Scientist: An arginine on a helix of our target, the enamine deaminase RidA, stands out at this site: the starting minibinder meets it with both aromatic rings and an opposite charge.

The target sequence is: MTIPAPRAVESGASEVIHHEGYDEAIVSPFVPAIRTVSGARLVFISGVTGAPVYHDHPHVAEVFDAVPRDIEGQVANLFEHLDLALRAAGARRSDVVNLIRFFTNVEEDQNVVNRVQGEWFGGHIPTSSTVEVKRLATDHRLRLEIQAIAAVPAD

The starting binder is: MTLREAAEAYLEANRDRFTEDEIESARDIVERMIERGASLDYDPTDLYFMAIAAAQEEGKGKGLDADQVGKLLRIIFRMIEEAKAQ

Modelled complex:
């Protein structure tokens, strides 16, 4: 049983850490740990959904009435919103080190989300947790929320 | 129908939409999946994860960037979806 040396995430700001039990033949949708390099700058990204990131309070009903009801539309919006946050922070998709994914129905929606996420990341695999929740706080019709952390190389 | 047969049928039917390099890379990804035991009997998410791992290996071997790997994954995922809809 061989534990590989830490391997840099493609961005160069982080490295994947494997532990006892690693088997390169096992197909896994996540890596067990990512450690940032010295001096990396962390970007904490608030949970994004299919609804606009910037929305007023109290909520204007028309804004949320316009959100797609199907998971395909919601996840497309979600990754567009995540991309906006990453670009503003000077981060690439490959700089994402952690995802927490909140579903209201994992079994119904995960295949679509996993496909879209896979395409969007282009093979990059962050650390990840996925959980099912009773509802998402911003609007009861939301089906997915993802919180992300990125690590950008020091200058 | 086997995963290899589905992939060849999809790539042949859509050959005008892809470059020769994309077709070659998509074939290589499917072969890597088959080498790991992939079958159309698997749940879609399992096939997606196997495709992602195979595409990551293909991308590293050919020096592909994330946009290129993402496009290859879209090809493979569409193929899987069509094959399972039959």
């Amino acid at each position: 049983m061989t534990i590989p040396a830490p391997r840099a995430v493609e961005s160069g700001a982080s490295e994947v850490i494997h532990h006892e039990g690693y088997d390169e033949a096992i197909v896994s949708p996540f890596v067990p740990a990512i450690r940032t390099v010295s001096g990396a700058r962390l970007v904490f990204i608030s949970g994004v959904t299919g609804a606009p990131v910037y929305h007023d309070h109290p909520h204007v009903a028309e804004v949320f009435d316009a959100v797609p009801r199907d998971i395909e539309g919601q996840v497309a919006n979600l990754f567009e919103h995540l991309d906006l946050a990453l670009r503003a922070a000077g981060a690439r998709r490959s700089d994402v080190v952690n995802l927490i994914r909140f579903f209201t129905n994992v079994e119904e929606d995960q295949n679509v989300v996993n496909r879209v996420q896979g395409e969007w990341f282009g093979g990059h695999i962050p650390t990840s947790s996925t959980v099912e929740v009773k509802r998402l706080a911003t609007d009861h019709r939301l089906r997915l929320e993802i919180q992300a952390i990125a690590a950008v190389p020091a200058d | 129908m086997t995963l290899r047969e589905a992939a060849e049928a999809y790539l042949e039917a859509n050959r005008d939409r892809f470059t020769e390099d994309e077709i070659e890379s998509a074939r290589d990804i499917v072969e890597r999946m088959i080498e790991r035991g992939a079958s159309l009997d698997y749940d879609p998410t399992d096939l997606y994860f196997m495709a992602i791992a195979a595409a990551q290996e293909e991308g590293k071997g050919k020096g592909l960037d994330a946009d290129q790997v993402g496009k290859l994954l879209r090809i493979i995922f569409r193929m899987i979806e069509e094959a399972k809809a039959q």

Colleague: Every structure and effect on binding here is a prediction, obtained by evaluating modelled interfaces rather than by measurement.

Scientist: The binder's Phe77, on helix 4, rests against that arginine, Arg115, and the target's Glu119. What happens with leucine in place of Phe77?

Colleague: The calculation disfavors it. Leucine touches the target's Gly118 and Glu119 but loses Arg115, which a flat ring probably covers better.

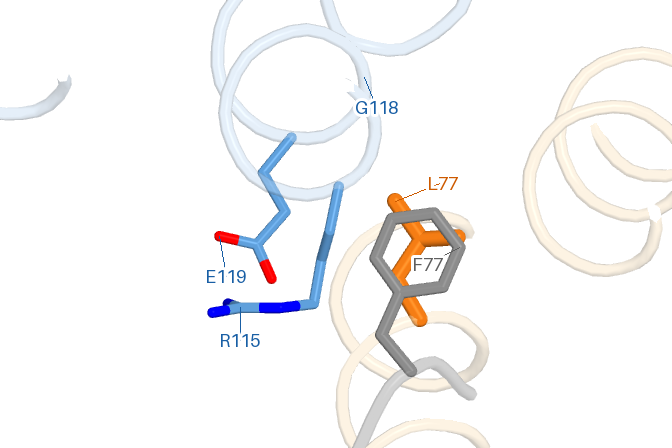
Leucine (orange) in place of the binder's Phe77 (gray), with target residues Arg115, Gly118 and Glu119 in blue. Here and below, any dashes link polar atoms that lie close in one sampled model; the discussion ignores those that don't recur across predictions.

Scientist: And tyrosine in place of Phe77, beside the same target residues?

Colleague: That is strongly disfavored. No reliable bound arrangement emerges, so contacts cannot explain it. Perhaps the added hydroxyl has no room.

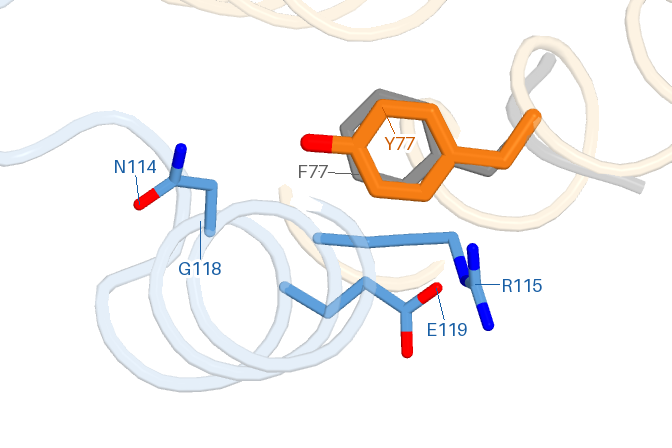
Tyrosine in place of Phe77, with the target's Asn114, Arg115, Gly118 and Glu119.

Scientist: On binder helix 3, Gln56 hydrogen-bonds to the backbone of the target's Gly123. What about valine in place of Gln56?

Colleague: The calculation has no real preference, so glutamine stays. Valine lies against Gly123, and the binder's Ile52 loses the target's Ile125. The new packing may roughly offset that loss and the missing hydrogen bond.

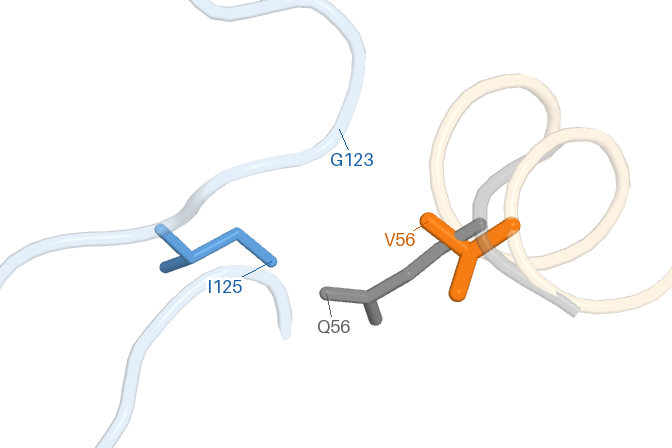
Valine in place of Gln56, with the target's Gly123 and Ile125.

Scientist: The binder's Phe49, also on helix 3, sits against the target's Pro29 and Asn114. How does aspartate in place of Phe49 fare?

Colleague: It is disfavored, and the complex cannot be modelled with confidence. A short, charged side chain is presumably a poor substitute for a ring against nonpolar proline.

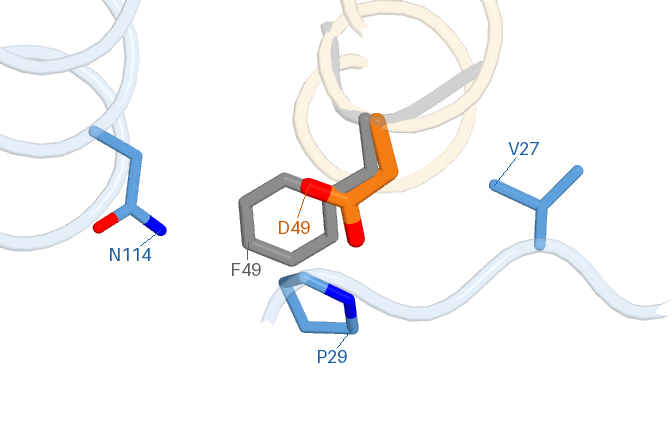
Aspartate in place of Phe49, with the target's Val27, Pro29 and Asn114.

Scientist: A turn along, the binder's Ile52 contacts the target's Gly118 and Ile125. What does threonine in place of Ile52 do?

Colleague: This variant is disfavored. Threonine touches the target's Gly123 instead, and the binder's Arg36 loses the target's Val27. A smaller, more polar side chain probably fills this spot less well.

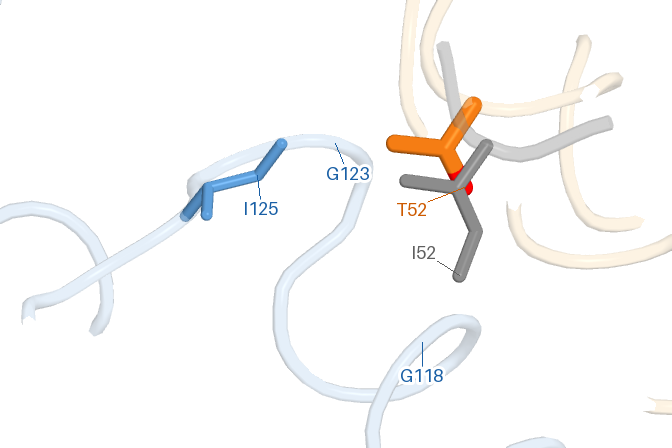
Threonine in place of Ile52, with the target's Gly118, Gly123 and Ile125.

Scientist: Early in binder helix 3, Thr45 hydrogen-bonds to the target's Asn111 and Asn114, and its backbone also bonds to Asn111. What about asparagine in place of Thr45?

Colleague: It is neither favored nor disfavored, and threonine stays. Asparagine bonds to both partners and leans on Asn111, which may compensate for losing the backbone bond.

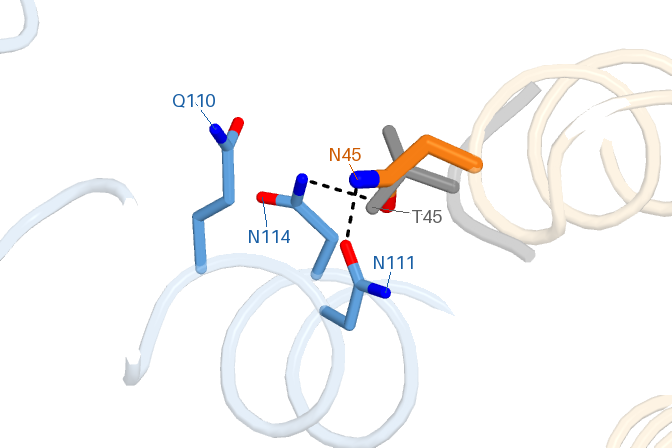
Asparagine in place of Thr45, with the target's Gln110, Asn111 and Asn114.

Scientist: And serine in place of Thr45, within that same network?

Colleague: The calculation favors it, making this the best design so far. Serine preserves the hydrogen bonds. The binder's Tyr48 gains packing on the target's Asn114, as does the binder's Gln56 on Gly123, while the target's Val27 and Gly118 lose the binder's Arg36 and Ile52, respectively. Dropping threonine's methyl group may let the helix settle more comfortably.

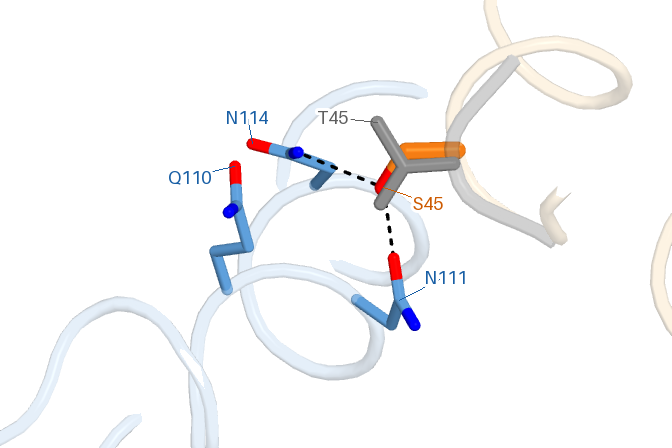
Serine in place of Thr45, with the target's Gln110, Asn111 and Asn114.

Scientist: With serine now holding those target asparagines, what comes of glutamine in place of Ser45?

Colleague: It is strongly disfavored. Glutamine bonds to the target's Gln110 and Asn114, abandoning Asn111. The binder's Pro44 also loses Asn111, and its Tyr48 loses Asn114. The longer side chain seems to overshoot a partner that serine, threonine and asparagine all hold.

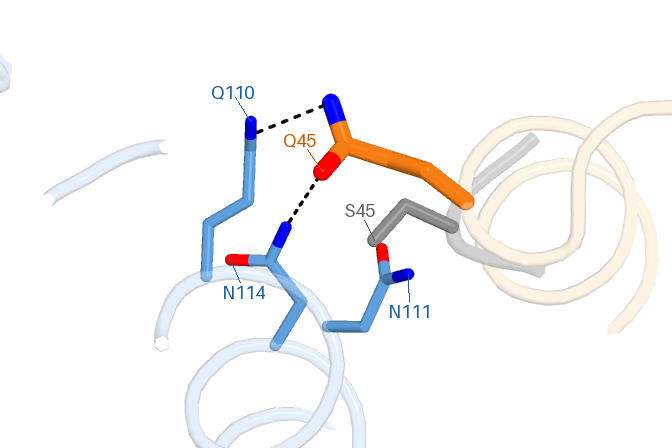
Glutamine in place of Ser45, with the target's Gln110, Asn111 and Asn114.

Scientist: On binder helix 4, Glu81 lies against the target's Arg115 and forms a salt bridge with it. What about tyrosine in place of Glu81?

Colleague: The calculation disfavors that by a wide margin. Tyrosine only grazes Arg115, and the binder's Tyr48 and Gln56 lose some packing. Removing the charge pair is the likeliest cause.

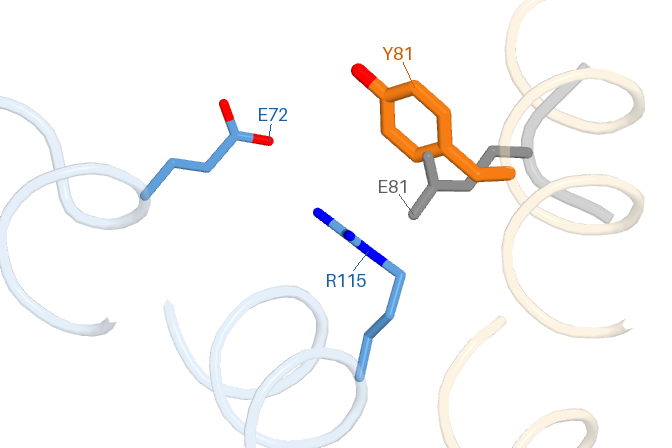
Tyrosine in place of Glu81, with the target's Glu72 and Arg115.

Scientist: The binder's Ala66, early in helix 4, just brushes the target's Phe121 and Gly122. How does valine in place of Ala66 compare?

Colleague: It comes out disfavored. Valine makes equally faint contact, and the binder's Arg36 and Leu73 actually gain packing, so the contacts don't explain this result.

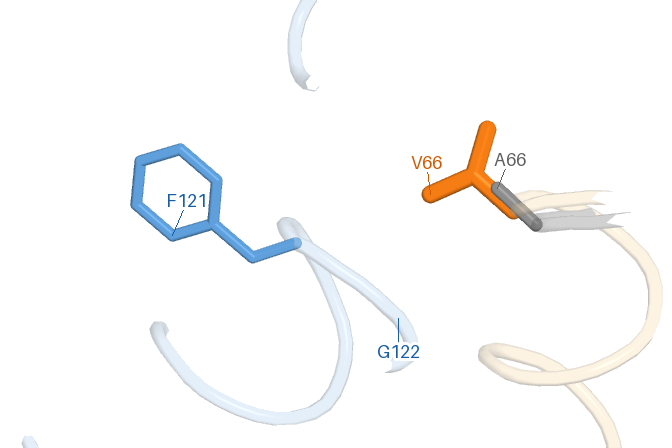
Valine in place of Ala66, with the target's Phe121 and Gly122.

Scientist: In the best design so far, the binder's Ile52 touches the target's Gly123 and Ile125. What about alanine in place of Ile52?

Colleague: That mutation is disfavored. Alanine scarcely reaches Gly123 and loses Ile125. New contacts appear elsewhere, including a salt bridge from the binder's Asp67 to the target's Arg93, but apparently cannot replace the lost nonpolar bulk.

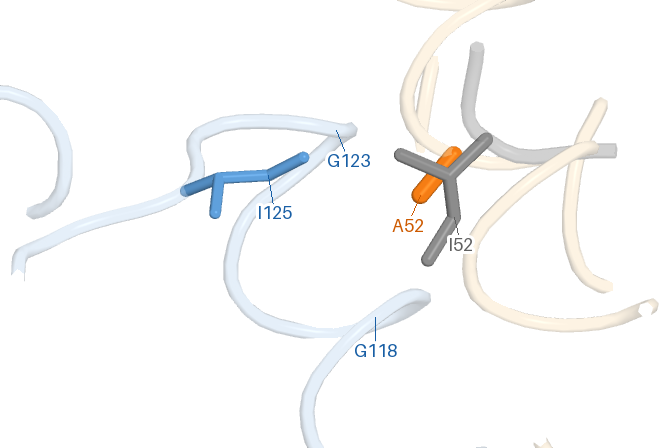
Alanine in place of Ile52, with the target's Gly118, Gly123 and Ile125.

Scientist: The binder's Gln56 now both rests on the target's Gly123 and bonds to its backbone. What happens with arginine in place of Gln56?

Colleague: Arginine is favored and joins Ser45 in the best design so far. It keeps the backbone bond, while the binder's Ile52 regains the target's Gly118 and the binder's Tyr48 loses the target's Asn114. A long hydrogen-bond donor may suit that backbone well enough to outweigh the nearby positive charge of the target's Arg7.

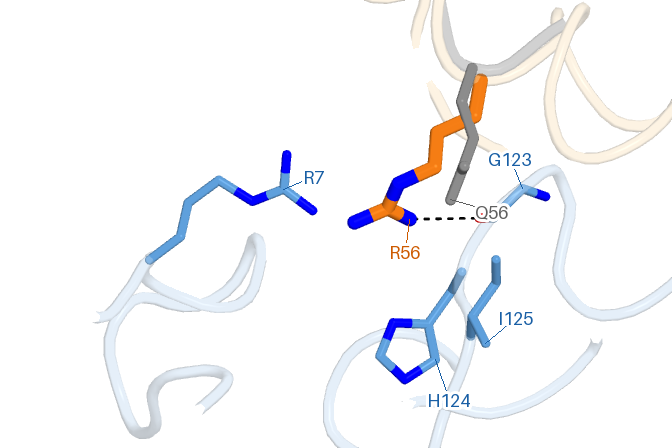
Arginine in place of Gln56, with the target's Arg7, Gly123, His124 and Ile125.

Scientist: So it bonds to the target's Gly123 while close to Arg7. What about aspartate in place of Arg56?

Colleague: The calculation disfavors the charge reversal. Aspartate touches Gly123 but cannot donate a hydrogen bond to a backbone carbonyl. Since valine lacks that bond too, yet matches glutamine, a negative charge near the carbonyl may be part of the cost.

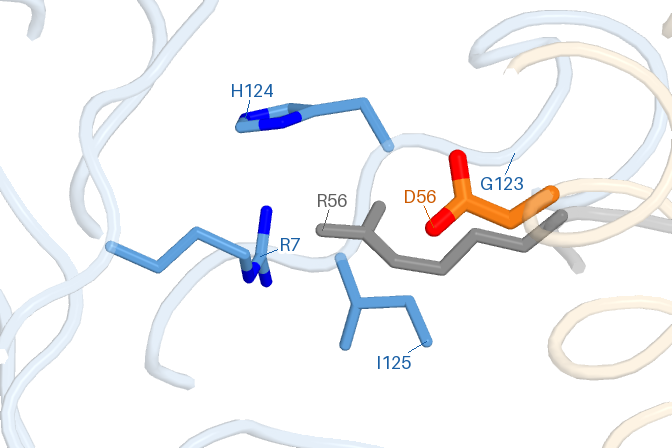
Aspartate in place of Arg56, with the target's Arg7, Gly123, His124 and Ile125.

Scientist: Gly70, on binder helix 4, makes only glancing contact with the target's Glu119 and Gly122. How does serine in place of Gly70 fare?

Colleague: It is favored, and is carried forward with Ser45 and Arg56. Serine hydrogen-bonds to the backbone of both target residues, and the binder's Leu73 now rests on Glu119. The hydroxyl probably turns a near miss into a polar anchor, and serine may also steady the helix relative to flexible glycine.

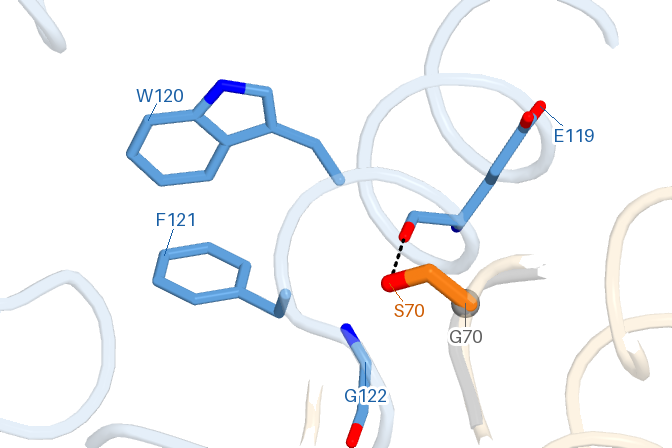
Serine in place of Gly70, with the target's Glu119, Trp120, Phe121 and Gly122.

Scientist: The binder's Ile52 sits against the target's Gly118 and Ile125 again. What about tyrosine in place of Ile52?

Colleague: It is heavily disfavored, with no trustworthy placement of the binder to inspect. The ring may simply be too large so close to the target's backbone.

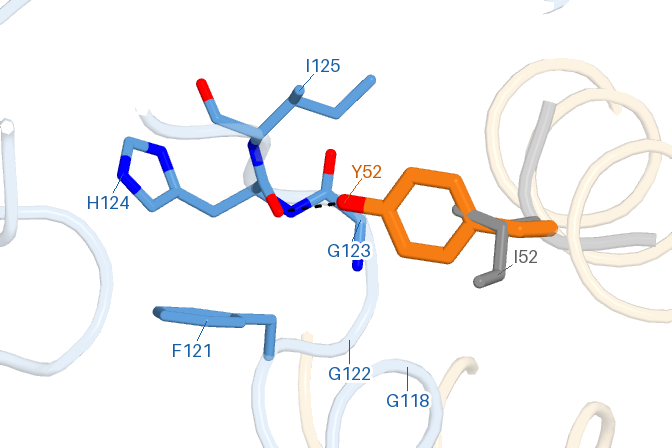
Tyrosine in place of Ile52, with target residues including Gly118, Gly123 and Ile125.

Scientist: Which design is best overall?

Colleague: The one with serine in place of Thr45, arginine in place of Gln56 and serine in place of Gly70. The calculation strongly favors it over the start, and its interface is confidently predicted. In this model, the binder's Arg56 also forms a salt bridge with the target's Glu10.

Its sequence is: MTLREAAEAYLEANRDRFTEDEIESARDIVERMIERGASLDYDPSDLYFMAIAAAREEGKGKGLDADQVSKLLRIIFRMIEEAKAQ

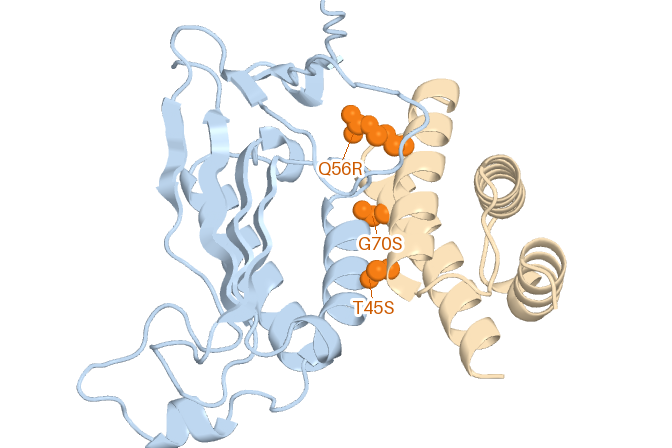
The whole final complex, with the target pale blue, the binder pale orange and the side chains that differ from the start as orange spheres.

Scientist: What does this target want from a binder?

Colleague: The predictions favor packing from helices 3 and 4, flanked by well-fitted polar groups. For packing, they prefer phenylalanine at binder position 49 against the target's Pro29 and Asn114, isoleucine at 52 against its Gly118 and Ile125, and phenylalanine at 77 across its Arg115 and Glu119. Those charged target residues pair with the binder's Glu81 and Arg74, respectively, though no variant tests Arg74.

Among polar groups, they favor a small hydroxyl at binder position 45 for the target's Asn111 and Asn114, another at 70 for the backbone of its Glu119 and Gly122, and a long, positive donor at 56 for its Gly123 backbone and Glu10.

On the binder, they disfavor aspartate at 49 or 56, a side chain as long as glutamine at 45, valine at 66, leucine or tyrosine at 77, trading the charge at 81 for tyrosine, and either shrinking the isoleucine at 52 or replacing it with a bulky ring.